Designing a minibinder against a Thermococci elongation factor Tu-type domain

This site asks a binder to cover a stretch of beta sheet rich in glycine, alanine and valine while also accommodating the charged side chains around it. Burying nonpolar surface is generally favorable, but taking water away from a charge is costly unless a partner replaces it. The target is an elongation factor Tu-type domain-containing protein from Thermococci, possibly just one domain of it. Every structure and binding effect here is a computer prediction, not a measurement.

Target sequence: MGILDRLFGRGRNGGDVQIVSRKPAGRFQVVGVTYVLGKQVLGGVVLEGVIYPGYKLKGGGIALVREIHIRNRKVDFVVEHDEAALILEGTLKVKEGEVIEVYQS

Starting binder, 79 residues: SRAHQEAIEASVEQALAALWVLWLLGYTDRQLERELAKALRASYRRLGMTEAEIERYSPERMRPELQEILAASARRMGQ

Predicted complex (target, then binder):
């Protein structure tokens, strides 16, 4: 069935909403996940770009970065190669090792 | 048993990643030891270990091993 096969083979692209996405501001590799005072905290490494409080993480959901810590210090941002803990508003379904995208608002 | 040992080792491995996140948040060595102990005891209970068996693996009896576990975790995460 040619027409239906093309529609199914294209998934949702052929007749579906085109997703217009912005370029990610960064990428973050999750190393560990824990919870502190009911908030999810992701520990990991910034692979590229920059992360500020208020940025969104997309991966297994969407969450907002509330605070950023680098070993015993709350910081205003982190950049490529930084190891950081991200305290979130919201909860992501992510596993250790996964790379998630970071978006400015 | 060997199956229990392997399950305990896997639980320790999972706990180390979470402990590293707490370390980034500024938890002290003492706080990290307490959190590891809590995670280990919770894991032992999920595996069906008796309280007597769990006491054998208590943090007080494993303090040198707990310190080495934390040091090894810090080395791995610093790669």

The binder initially lays helix 1 across the sheet, making contact through residues Trp20 to Leu25, while Met77 in helix 4 touches target Val31. Each variant is made from, and compared with, the best design so far, which I call the working design.

The variant p.Leu24Arg + p.Tyr27Phe ranks far lower than the starting design. Binder Leu24 normally rests on target Ala84 and Ala85, with its backbone hydrogen bonded to the backbone of target Arg71 and Asn72. Binder Tyr27, in a loop, only grazes target Val36 and Arg71. The model cannot place the variant reliably. Forcing a charge against two alanines is the likelier cause, although the mutations are not tested separately.

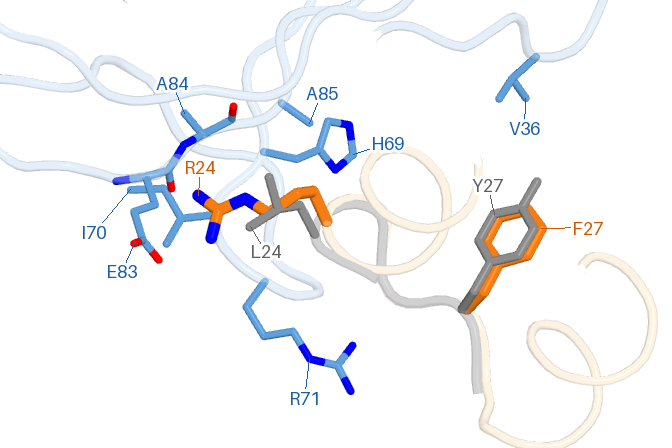
Close-up of p.Leu24Arg + p.Tyr27Phe overlaid on the earlier pose, with old side chains gray, new ones orange and target residues, including Val36, Arg71, Ala84 and Ala85, blue. Throughout, dashed lines are the polar contacts of just the one model drawn; the text goes by what most predictions agree on, which may be fewer bonds.

With p.Ala18His + p.Trp23Glu, the binder ranks lower. His18 hydrogen bonds to and packs against target Thr34, which alanine hardly reached. Glu23 forms a salt bridge with target Arg71, replacing tryptophan's packing and backbone hydrogen bond, and binder Leu22 loses Thr34. The new polar contacts may not repay the lost packing.

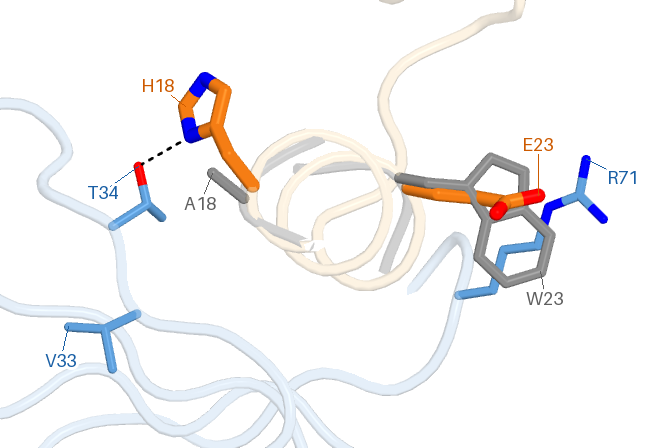
The mutations p.Ala18His + p.Trp23Glu with target Val33, Thr34 and Arg71.

By the model, p.Leu24Asp + p.Met77Arg is far less likely to bind. Both mutations put charges where the binder had nonpolar contacts, at target Ala84 and Ala85 and at target Val31 respectively. No dependable complex emerges, and either mutation could be responsible.

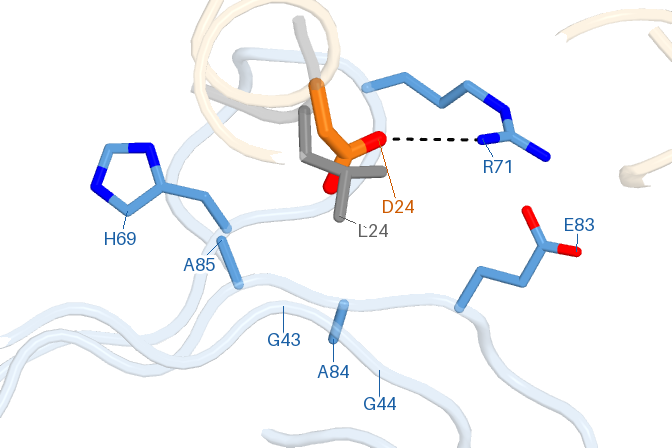
The p.Leu24Asp mutation near target Gly43, Arg71, Glu83, Ala84 and Ala85.

The pair p.Trp23Asp + p.Leu24Asn ranks far lower, with no trustworthy placement on the target. Short polar groups replace both the ring lying against target Arg71 and the leucine covering the target alanines. Asparagine is neutral, so losing hydrophobic surface at binder position 24 may be harmful in itself, though Asp23 confounds that reading.

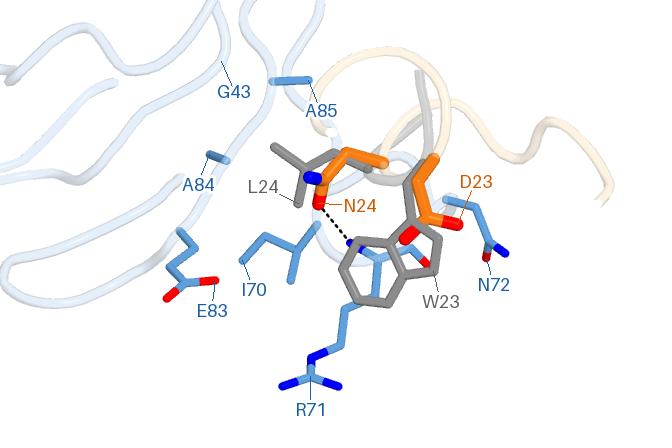
View of p.Trp23Asp + p.Leu24Asn with target Arg71, Asn72, Ala84 and Ala85.

Combining p.Gln14Arg + p.Ser43Ala gives a variant that ranks higher and becomes the working design. In helix 1, Gln14 scarcely reached target Glu96, whereas Arg14 packs against it. A longer, positive side chain plausibly suits that acidic loop residue, although no salt bridge is seen. Binder position 43, in helix 2, has no consistent target contact before or after, but its share of the gain cannot be separated.

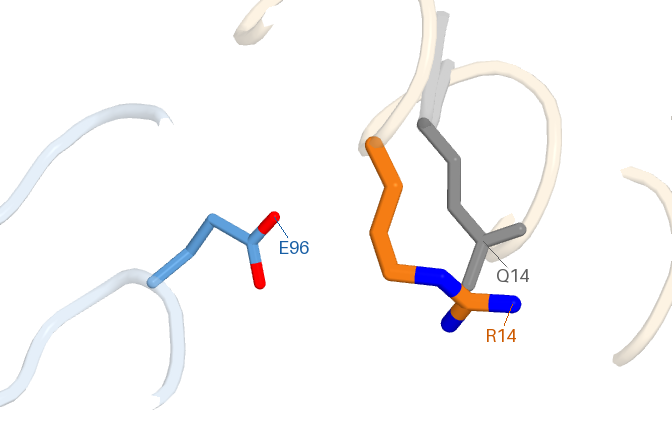
The p.Gln14Arg mutation beside target Glu96.

The mutation p.Gly26Leu makes binding far less likely, by the model. Binder Gly26 sits in the loop after helix 1, just brushing target Arg71 and Asn72, and with leucine there the binding arrangement becomes uncertain. The turn may need backbone angles that favor glycine, or it may lack room for a side chain.

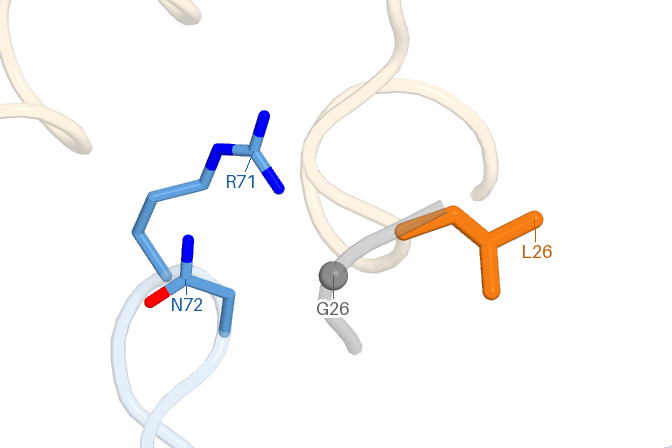
Overlay of p.Gly26Leu on the earlier pose, with target Arg71 and Asn72.

In helix 4, p.Glu65Val ranks lower. Neither side chain holds a contact with the target, yet binder Arg14 loses its packing on target Glu96. Valine is a poorer helix former than glutamate, so an indirect structural effect is possible, but the local contacts offer no explanation.

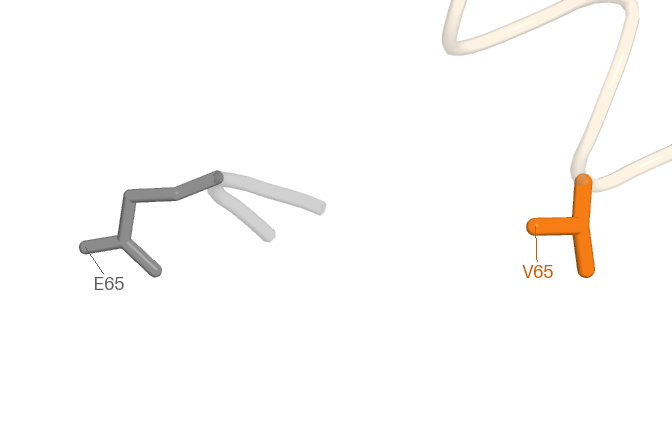
Close-up of p.Glu65Val, with the old binder laid onto the new pose.

Nearby, p.Arg63Trp ranks far higher and is carried forward in the working design. Position 63 has no lasting target contact as either residue. The gains appear further along helix 4, where binder Ser73 now hydrogen bonds to target Glu83, and binder Met77 packs against target Ile70 and Glu83. My inference is that tryptophan changes how this helix sits within the binder, presenting it better to the target.

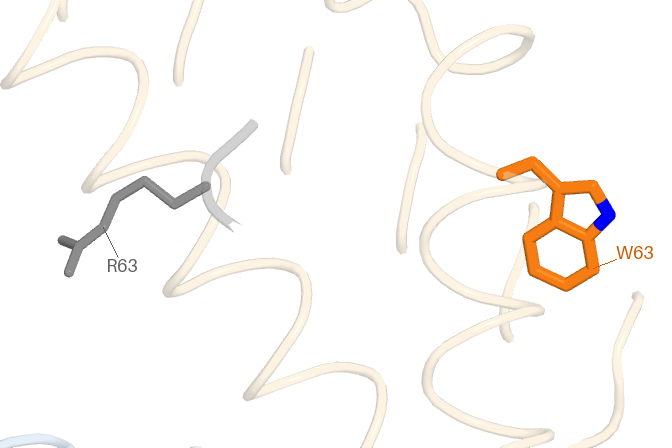
Close-up of p.Arg63Trp, with the old binder superimposed on the new pose.

Back in helix 1, p.Ala18Thr ranks lower. Threonine, like alanine, only skims target Val33 and Thr34, while binder Leu22 loses its contact with Thr34. The same loss accompanied His18, which suggests that extra bulk here disturbs the packing one helical turn away.

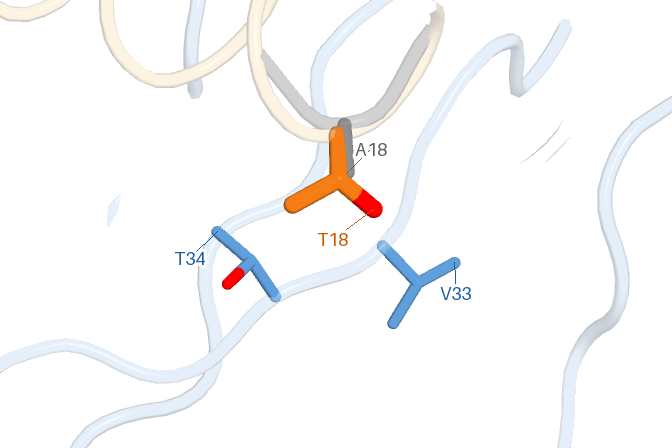
The p.Ala18Thr mutation with target Val33 and Thr34.

The model finds p.Arg76Leu far less likely to bind. Binder Arg76 forms a salt bridge with target Glu83, and leucine offers no replacement contact. Binder Ser73 also loses its hydrogen bond, and Met77 shifts from target Ile70 and Glu83 back to Val31. The salt bridge appears to hold this whole part of helix 4 in position.

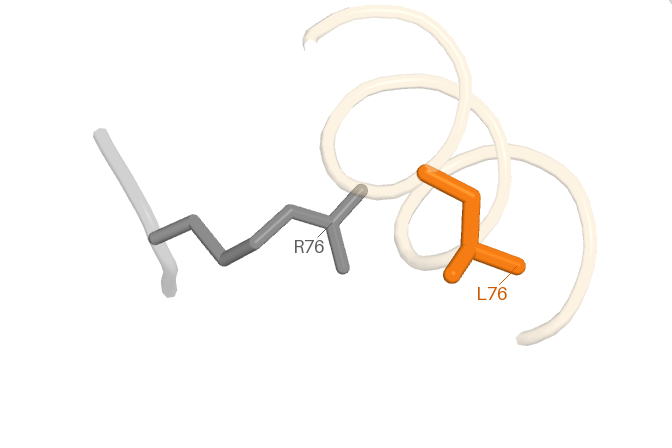
View of p.Arg76Leu, with the old binder laid onto the new pose.

On its own, p.Leu24Ala ranks far lower and leaves the model without a convincing complex. Alanine favors helices, adds no charge and could in principle make the same backbone hydrogen bonds to target Arg71 and Asn72. That points to leucine's bulk against target Ala84 and Ala85 as the missing ingredient, consistent with all the paired mutations at this position.

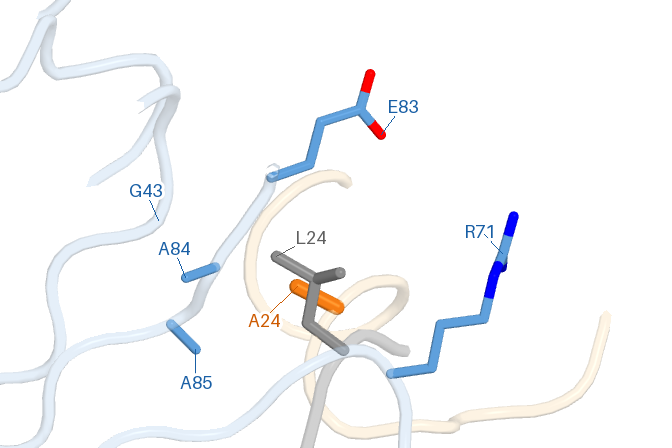
The p.Leu24Ala mutation among target Gly43, Arg71, Glu83, Ala84 and Ala85.

With p.Arg14Lys, the ranking is essentially unchanged, and the working design keeps arginine. Lysine packs against target Glu96 as arginine does, so a long, positive side chain seems sufficient, with no particular need for the guanidinium group.

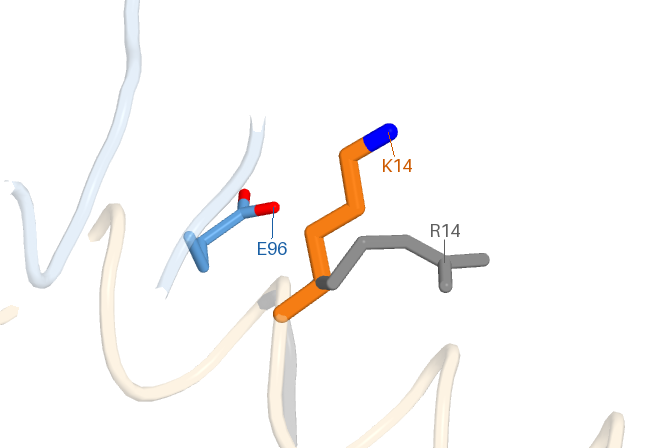
The p.Arg14Lys mutation next to target Glu96.

The variant p.Gly26Thr + p.Met77Arg is far less likely to bind, by the model, which settles on no reliable placement. Threonine adds a branched side chain to the binder loop near target Asn72. Arginine replaces a methionine that now lies against target Ile70, Arg71 and Glu83, possibly bringing like charges together. Both positions have appeared in other low-ranking variants, so the blame cannot be assigned to one.

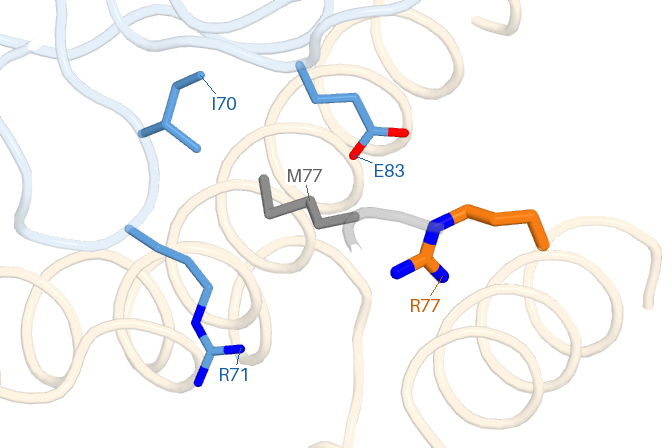
Overlay of p.Met77Arg on the earlier pose, with target Ile70, Arg71 and Glu83.

Introducing p.Ala17Tyr sends the design far lower in the ranking. Both residues pack from helix 1 against target Val31, so the contacts do not explain the drop. A large ring may simply fit poorly where a methyl group already reaches the sheet.

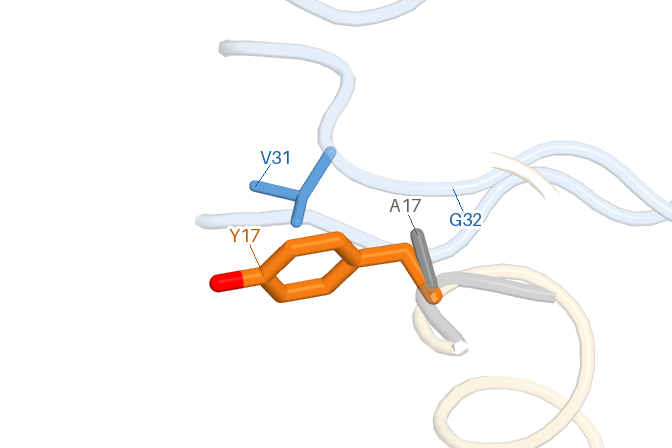
The p.Ala17Tyr mutation with target Val31 and Gly32.

The aromatic exchange p.Trp20Tyr ranks far lower. Binder Trp20 covers target Val31, Gly43, Gly44 and Glu83, while tyrosine keeps only Val31 and Gly43. Glycines leave the sheet's backbone exposed, which probably suits the broader indole ring. Binder Ala17 gains target Glu96, and binder Val21 gains target Val33 and Leu42. However, binder Arg14 loses Glu96, and Ser73 and Arg76 both lose their bonds to Glu83, suggesting that the whole binder shifts.

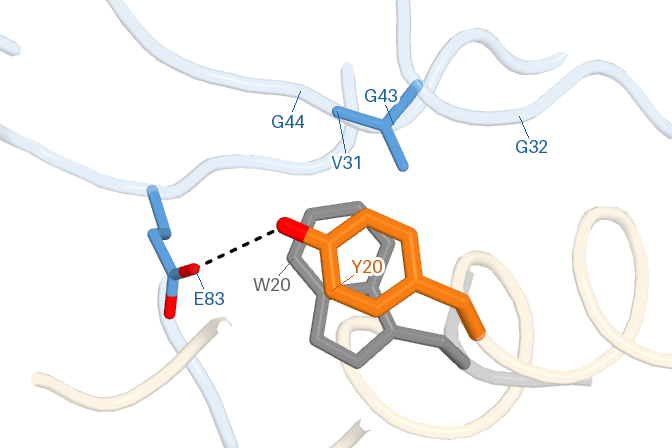
View of p.Trp20Tyr with target Val31, Gly32, Gly43, Gly44 and Glu83.

For p.Val21Leu + p.Ala74Glu, predicted binding is far less likely. Binder Val21 fits against target Gly32, Thr34, Val41 and Gly43. Leucine gives up Gly32 and adds Val33, Leu42 and Ala85. Binder Glu74 forms a salt bridge with target Arg71, which alanine hardly touched, while binder Leu22 loses target Thr34. The added contacts do not account for the result. Leucine may wedge helix 1 out of place, but neither mutation is isolated.

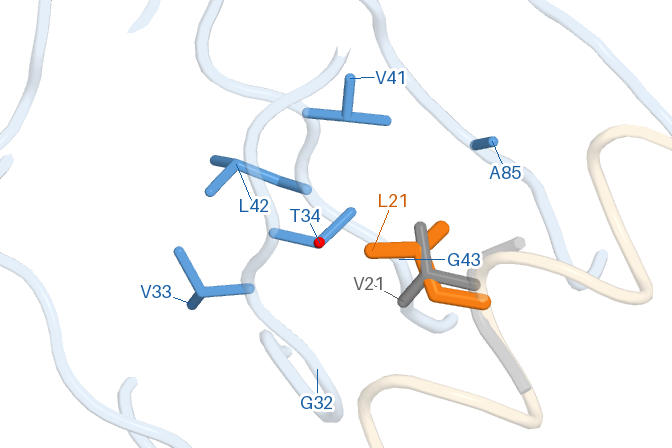
The p.Val21Leu mutation with target Gly32, Val33, Thr34, Val41, Leu42, Gly43 and Ala85.

The mutation p.Ser73Asp ranks far lower. Serine's hydrogen bond to target Glu83 disappears, and aspartate finds no stable partner. Binder Arg76 also loses its salt bridge to Glu83, and binder Met77 loses target Ile70. Repulsion between the two carboxylates is a reasonable explanation.

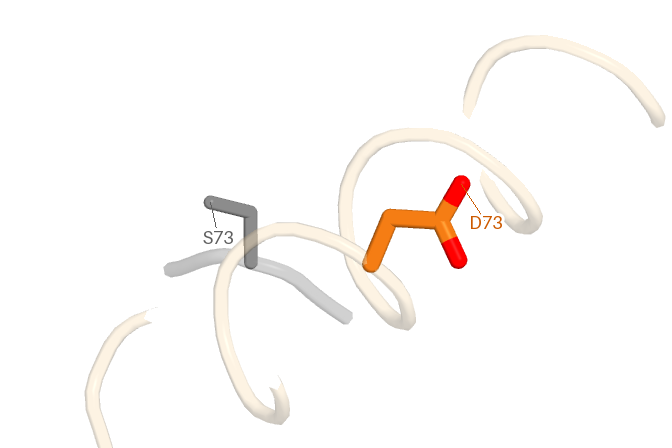
Close-up of p.Ser73Asp, with the old binder laid onto the new pose.

The best design overall carries p.Gln14Arg + p.Ser43Ala + p.Arg63Trp. It ranks far higher than the start, and its interface is predicted with confidence.

Final sequence: SRAHQEAIEASVERALAALWVLWLLGYTDRQLERELAKALRAAYRRLGMTEAEIERYSPERMWPELQEILAASARRMGQ

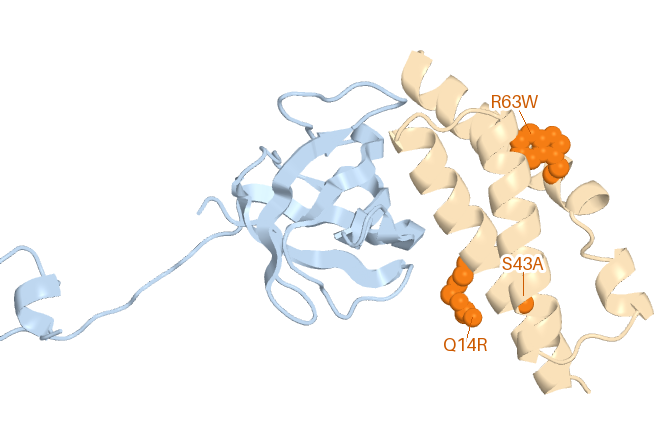
The whole final complex, with the target pale blue, the binder pale orange and side chains that differ from the start as orange spheres.

For this target, the predictions favor a closely fitted hydrophobic face on binder helix 1. Leu24 covers target Ala84 and Ala85 while its backbone bonds to the target loop at Arg71 and Asn72, and Trp20 spreads a broad ring over target Gly43 and Gly44. Binder Val21 sits on the sheet and Trp23 on target Arg71, though both are changed only in pairs. Binder Leu22 and Leu25 complete the face and remain untested. Around it, the model prefers small binder residues: alanine at 17 and 18, and glycine at 26.

At the charged rim, the predictions favor complementary partners. Target Glu83 takes a hydrogen bond from binder Ser73 and a salt bridge from Arg76, with nonpolar Met77 alongside, while target Glu96 accepts arginine or lysine at binder position 14. Binder Trp63 appears to support the interface from outside it. The model's rankings argue against shrinking or charging binder position 24, narrowing the ring at 20, enlarging the small positions, removing the positive charge at 76 or placing an acid opposite target Glu83. They also caution against trading established packing for extra contacts.